# Reading the surface of an SRPBCC protein

The surface we set out to cover joined a strand near the target's N-terminus, a short loop and a helical stretch near its C-terminus. It belonged to an SRPBCC family protein from Chloroflexota, and the binder was an 89-residue minibinder. Every structure and binding effect here was inferred by computation, and none was observed.

The target: MVKPIVFACRQVIAKPAEEICAEIADTARWSEFNGYGILPGIASAAYETRSDSMVGSRIRVRNRDGSGHVEEIYAWEAGQQVAMKLYEFTPPLSRLADHFTEEWAFAADPRGTLVTRRFQMFARRPLTRLPLWGISQLFRRAVARHLAEMAAAANGR

The starting binder: MEEVLRSLSPEDLEEFREMVEAYLELVEVEDEGAVIEFESPRGRYRLRRERGRVVITLREPNGVIIELPYDDESVRYAREALRLIERLL

Here is the predicted structure of the unmutated complex.
Amino acid sequence: MVKPIVFACRQVIAKPAEEICAEIADTARWSEFNGYGILPGIASAAYETRSDSMVGSRIRVRNRDGSGHVEEIYAWEAGQQVAMKLYEFTPPLSRLADHFTEEWAFAADPRGTLVTRRFQMFARRPLTRLPLWGISQLFRRAVARHLAEMAAAANGR
Amino acid sequence: MEEVLRSLSPEDLEEFREMVEAYLELVEVEDEGAVIEFESPRGRYRLRRERGRVVITLREPNGVIIELPYDDESVRYAREALRLIERLL
Repeated sequence: MVKPIVFACRQVIAKPAEEICAEIADTARWSEFNGYGILPGIASAAYETRSDSMVGSRIRVRNRDGSGHVEEIYAWEAGQQVAMKLYEFTPPLSRLADHFTEEWAFAADPRGTLVTRRFQMFARRPLTRLPLWGISQLFRRAVARHLAEMAAAANGR
Repeated sequence: MEEVLRSLSPEDLEEFREMVEAYLELVEVEDEGAVIEFESPRGRYRLRRERGRVVITLREPNGVIIELPYDDESVRYAREALRLIERLL
């Protein structure tokens, strides 16, 4: 009924896709997400549940401003796709958003891996989609920043 | 909404303003496939009207794709956002 706000950010990263997937699985690395503006970076992340297949794993995220959410992996195809649902948001975001989805897609590129991160932001109610569009302007910049930082790190210097 | 806008740098706020203006122009044109482009410090944005949505792309340097529905509520939100942005600039 109500369509989500959708954005995708793309970046070539000079690493094999499988190595990038291993970094996604390593929750100690999640604090490298630094946010943008008033959108907070991640302070810590930890598995509440980790499955052998990764699918169904739940990761509890605490952000630097004290907010948080859960990320649940619902697709894991190493080197091709990783997908997560973000939910159990703390206020005030819980009043605006029902859940997000995040999908990582990997394609071969002469200089490494072309990474696409696609987000869908589902509003809690039809009217809260409007504030989510504003939030998406911060969120897409935070995601693009994180990808650029990953690419810079992959280049070694 | 205003709190989010206040958190953007002047450069990012101006970029958002141009995007919102282009969106509003495209929803008034009843031509599927109409295009508006504008330059920004991050590169050239291209907005294309498709059936039921506006698709926004930024080719350089990172490649961003944004998909926005248009309906009466989205247009009203866009007009209010533009008003707030102009007050903050």

In each round, a script made two swaps in the template, the best binder up to that point.

## The helical face and the strand edge

Round 1 swapped F to D at position 16 and E to Y at position 67, and was predicted to leave a far stronger binder. The starting design had no reliable placement on the target. Now the binder's D16, in helix 2, lay against the target's Q137 and formed salt bridges with R140 and R141. Its Y67, in strand 4, rested on the target's V6 and hydrogen-bonded to it, backbone to backbone. Either swap could have anchored the complex, and both went into the new template.

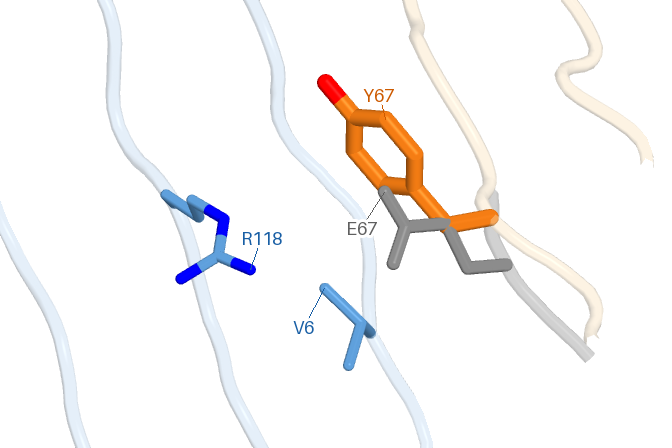
E to Y at position 67 near target V6 and R118, with the old side chain gray, the new one orange and target residues blue. The close-ups each come from a single predicted structure, whose polar contacts are dashed; the discussion ignores those that don't recur across predictions.

When round 2 modeled D to F at position 16 and Y to E at position 77, the complex was greatly destabilized. Phenylalanine reached the target's W133 but gave up the arginine salt bridges. In helix 3, glutamate gained a salt bridge to the target's R129 but lost tyrosine's hydrogen bond to the P126 backbone. The new charge pair apparently could not cover the losses, and we kept the template.

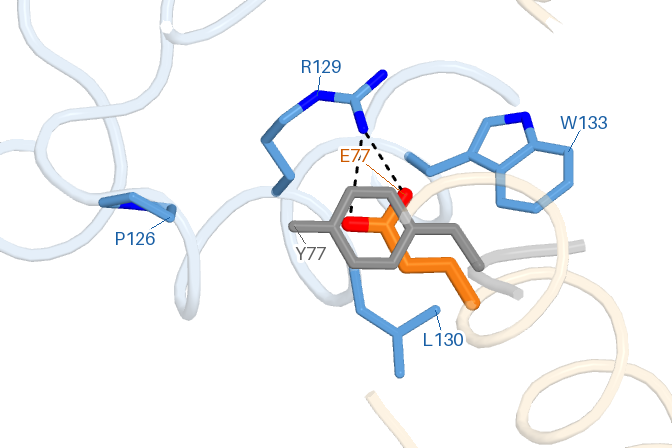
Y to E at position 77, with target P126, R129, L130 and W133.

The round 3 variant, D to P at position 12 with Y to W at position 67, performed far worse than the template in prediction. It could not be placed reliably. The binder's D12 had hydrogen-bonded to the target's Y36 and paired with R141. Proline offered neither that charge nor a backbone NH, though the bulkier tryptophan may also have disturbed the strand.

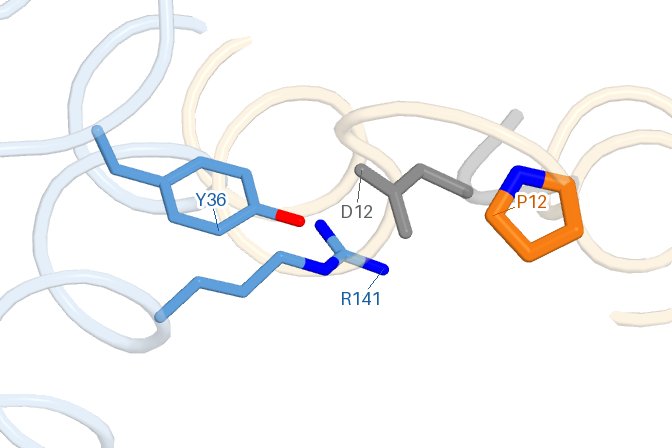
D to P at position 12, laid onto the earlier pose, with target Y36 and R141.

Round 4 brought in L to E at position 68 and P to Y at position 69, leaving a binder predicted to be stronger. Leucine had made no consistent contact, and glutamate only grazed the target's R129. Tyrosine leaned on the target's K3, as proline had, while the binder's Y45 gained a hydrogen bond to the target's R140. Perhaps removing proline let the end of strand 4 settle. This variant became the template.

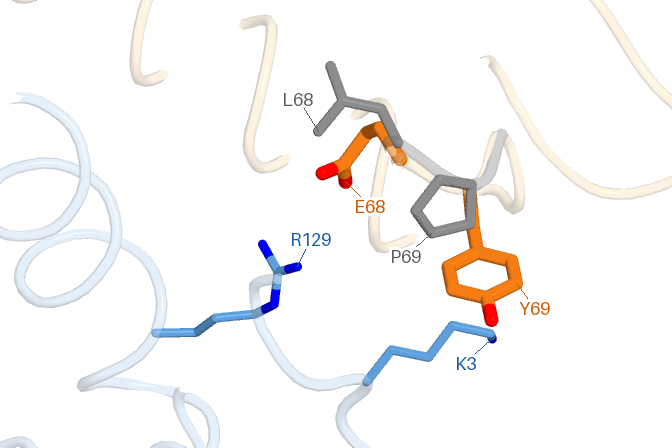
P to Y at position 69 and L to E at position 68, with target K3 and R129.

## Helices 1 and 2 and the approach to strand 4

With V to F at position 4 and D to E at position 12, round 5 gave a much less stable modeled complex. In helix 1, valine had fitted against the target's G134, I135 and L138; phenylalanine traded G134 for I38. Glutamate still hydrogen-bonded to the target's Y36 but lost the salt bridge and backbone hydrogen bond to R141. The larger side chains may have shifted the binder, and we kept neither.

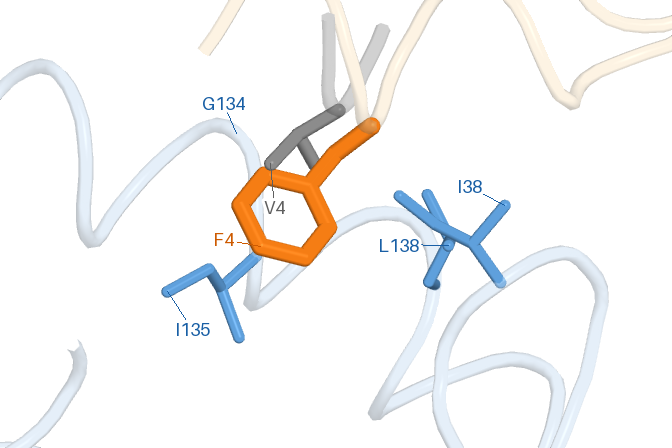
V to F at position 4, with target I38, G134, I135 and L138.

Round 6 paired N to G at position 62 with E to F at position 80, and the variant's predicted performance fell far below the template's. No dependable arrangement emerged. Asparagine had rested on the target's Q11, and glutamate on its L130. A ring might have seemed suited to leucine, while glycine could have loosened the loop, but we could not separate their effects.

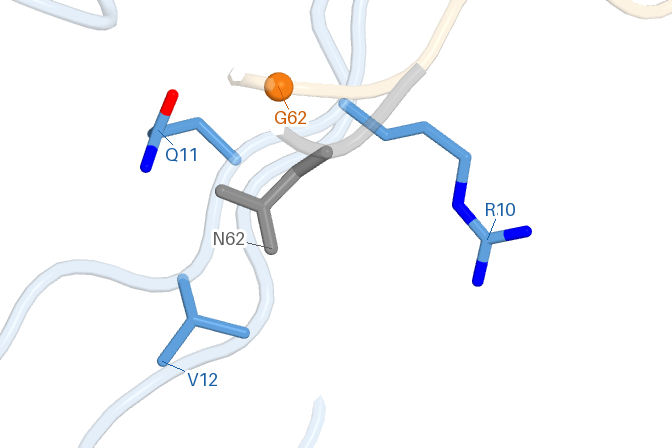
N to G at position 62, laid onto the earlier pose, with target R10, Q11 and V12.

Swapping D to E at position 16 and I to L at position 65 in round 7 was expected to weaken binding greatly. Glutamate kept its salt bridges to the target's R140 and R141 but left Q137. Leucine's backbone bonded to the target's R10, whereas isoleucine's had bonded to A8, suggesting that the strand had slipped. Preserving charge and hydrophobicity was not enough to displace the template.

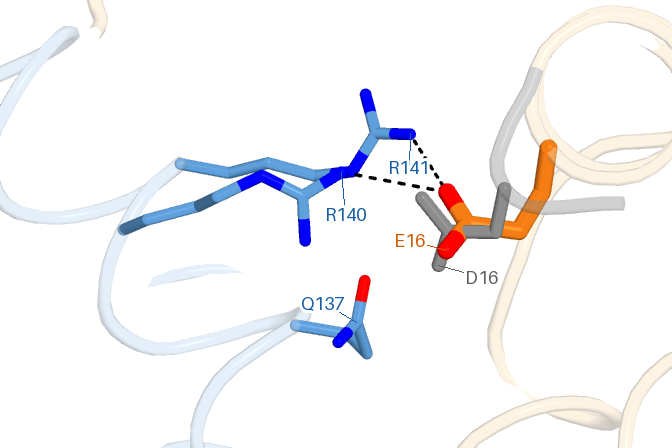
D to E at position 16, with target Q137, R140 and R141.

When round 8 modeled L to I at position 5 and V to A at position 64, the complex was severely destabilized. Its geometry became uncertain. Leucine had only brushed the target's W133 and G134, while valine had sat against C9. Alanine would cover less surface and suit a strand less well, and beta-branched isoleucine might have strained helix 1.

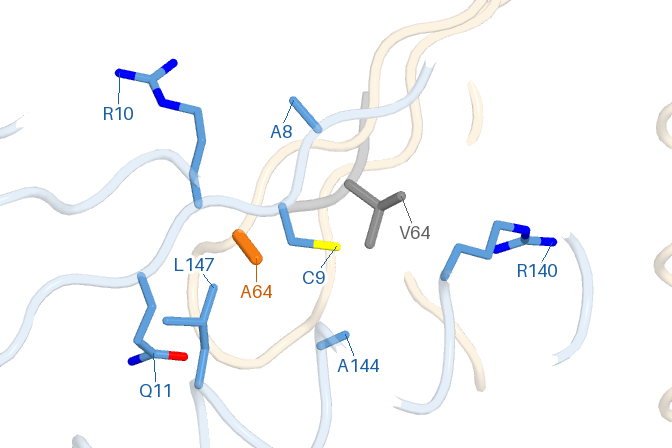
V to A at position 64, laid onto the earlier pose, with nearby target residues including C9, R140 and A144.

In round 9, E to D at position 15 with E to K at position 80 was computed to perform far worse. The model found no convincing docking. The binder's E15 had formed a salt bridge with the target's R141, which a shorter acid might not reach. Lysine reversed the charge beside the target's L130, so either swap could have mattered.

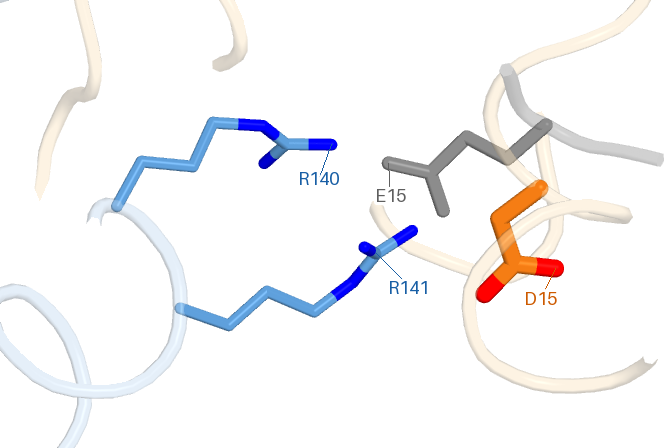
E to D at position 15, with target R140 and R141.

## The binder's N-terminus and the region around target Y36

Round 10 introduced M to K at position 1 and R to Y at position 42, leaving a far weaker predicted binder. Methionine had covered the target's L130, P131 and W133; lysine scarcely met P131, probably a poor match for that oily patch. Tyrosine removed a positive charge near the target's R141 but lost arginine's hydrogen bond to Y36. The round 4 template stayed.

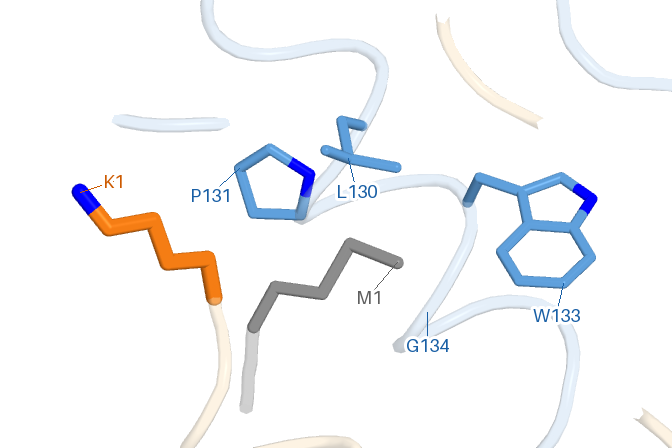
M to K at position 1, with target L130, P131, W133 and G134.

Modeling E to F at position 3 and R to H at position 42 in round 11 sharply destabilized the complex. Phenylalanine settled against the target's I38, which glutamate had only skimmed. But histidine, like tyrosine before it, lost the hydrogen bond to the target's Y36, and the binder's D16 left Q137. Arginine's reach may have been worth its nearby like charge.

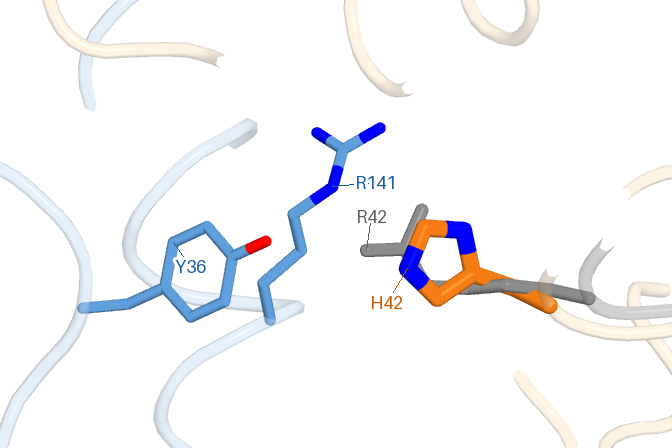
R to H at position 42, with target Y36 and R141.

The round 12 variant, L to I at position 5 with I to V at position 65, fell far short of the template in prediction. Its position on the target was unresolved. Valine shortened a side chain that had rested on the target's R10. Isoleucine at position 5 had also appeared in round 8, making it a suspect, although its slight predecessor contacts explained little.

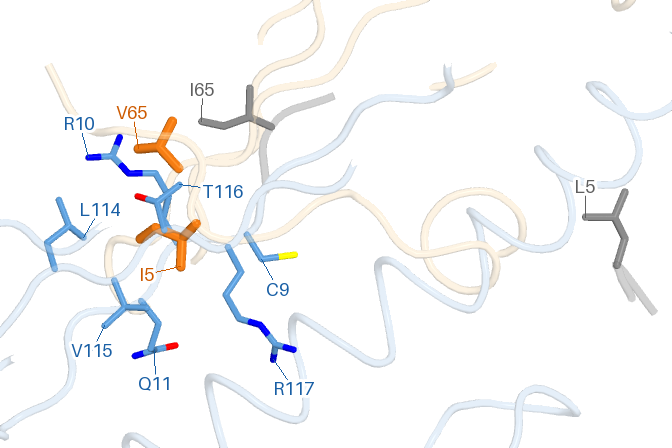
I to V at position 65 and L to I at position 5, laid onto the earlier pose, with target residues including C9, R10 and Q11.

Round 13 swapped D to E at position 12 and E to R at position 39, and predicted binding was far weaker. There was no trustworthy complex to inspect. The binder's E39, in strand 1, had no lasting target contact. As in round 5, lengthening D12 may have spoiled its fit with the target's Y36 and R141.

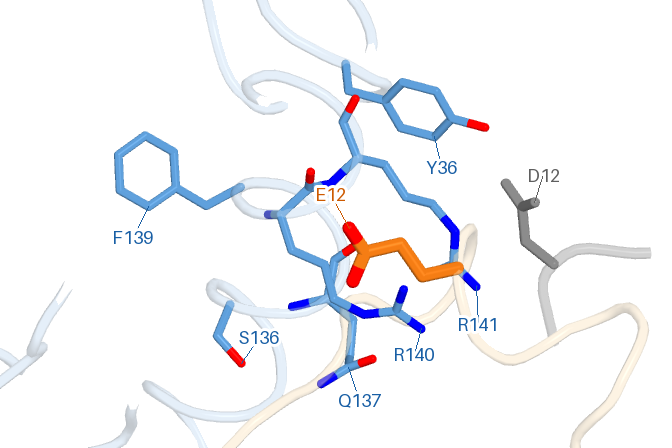
D to E at position 12, laid onto the earlier pose, with target residues including Y36, R140 and R141.

When round 14 modeled D to Y at position 12 and D to W at position 16, the complex lost much of its stability. Tyrosine still hydrogen-bonded to the target's Y36, and tryptophan still met Q137. But the salt bridges from both positions vanished, along with that of the binder's E15. Neutral rings apparently could not replace acids here, and the template stood.

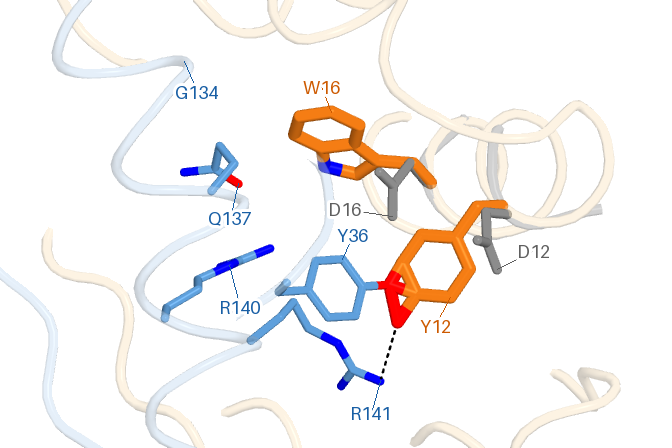
D to W at position 16 and D to Y at position 12, with the old binder laid onto the new pose and target residues including Y36, Q137, R140 and R141.

## The loops and strand 4

In round 15, L to I at position 8 with Y to S at position 69 was predicted to perform far worse. The binder could not be located with any certainty. Leucine had nestled against the target's Y36 and L138, where different branching might fit poorly. Serine also removed the ring that had lain along the target's K3.

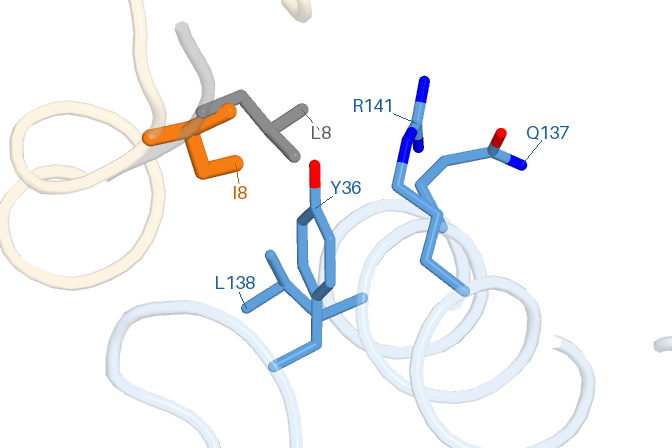
L to I at position 8, with target Y36, Q137, L138 and R141.

Swapping in I to W at position 65 and E to Y at position 73 in round 16 left a weaker predicted binder, though the drop was more moderate. Tryptophan still lay on the target's R10 but lost the backbone bond to A8, perhaps loosening the strand pairing. Tyrosine made only glancing contact with the target's P126, where glutamate had no steady partner. We kept neither.

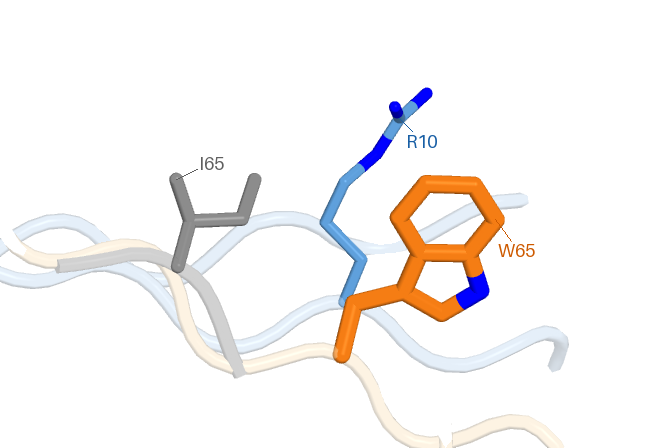
I to W at position 65, with the old binder laid onto the new pose and target R10.

With D to Y at position 16 and N to V at position 62, round 17 greatly destabilized the modeled complex. Valine kept asparagine's contact with the target's Q11. Tyrosine stayed against Q137 but formed no salt bridges to R140 or R141, which seemed the likelier cause. The binder's S7 and L8 also lost contacts with the target's loop.

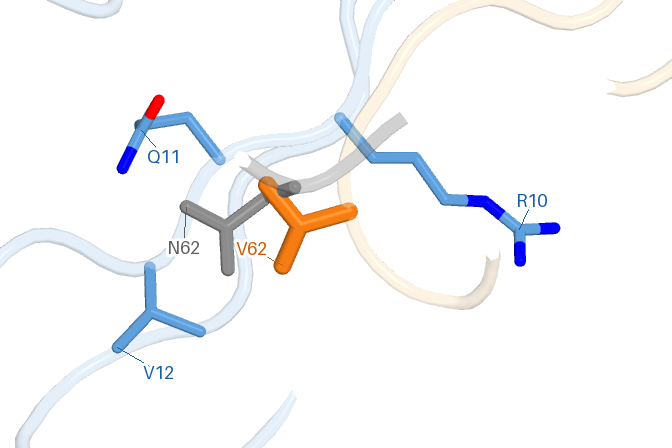
N to V at position 62, with target R10, Q11 and V12.

## The whole interface

The best design was the round 4 template, carrying D16, Y67, E68 and Y69. It had a confidently modeled interface and was predicted to bind far better than the start.

Its sequence: MEEVLRSLSPEDLEEDREMVEAYLELVEVEDEGAVIEFESPRGRYRLRRERGRVVITLREPNGVIIYEYYDDESVRYAREALRLIERLL

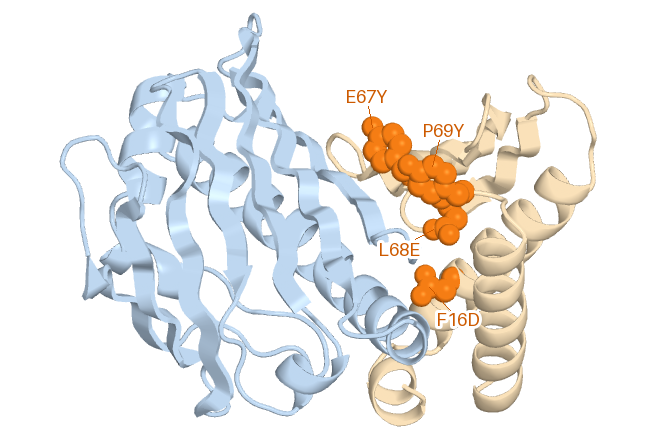
The final complex, with the target pale blue, the binder pale orange and side chains that differ from the start as orange spheres.

Because swaps always came in pairs, each residue's importance remained an inference. Above all, the predictions favored acids facing the target's R140 and R141: short aspartates at binder positions 12 and 16, and glutamate at 15. They also favored hydrogen bonds to the target's Y36 from the binder's D12 and R42.

Along the target's strand, they favored backbone pairing through binder G63, I65 and Y67, with V64 against target C9 and Y69 against target K3. On the hydrophobic face, they favored binder M1, V4, L8, V20, A81 and I85 covering the target's L130 to L138, with binder Y77 bonding to the backbone of target P126.

The predictions argued against rings at binder positions 12, 16 and 42, lysine at position 1, and any swap that disturbed the strand pairing. Even mild-looking changes in acid length or hydrophobic branching turned up repeatedly in designs expected to bind far more weakly.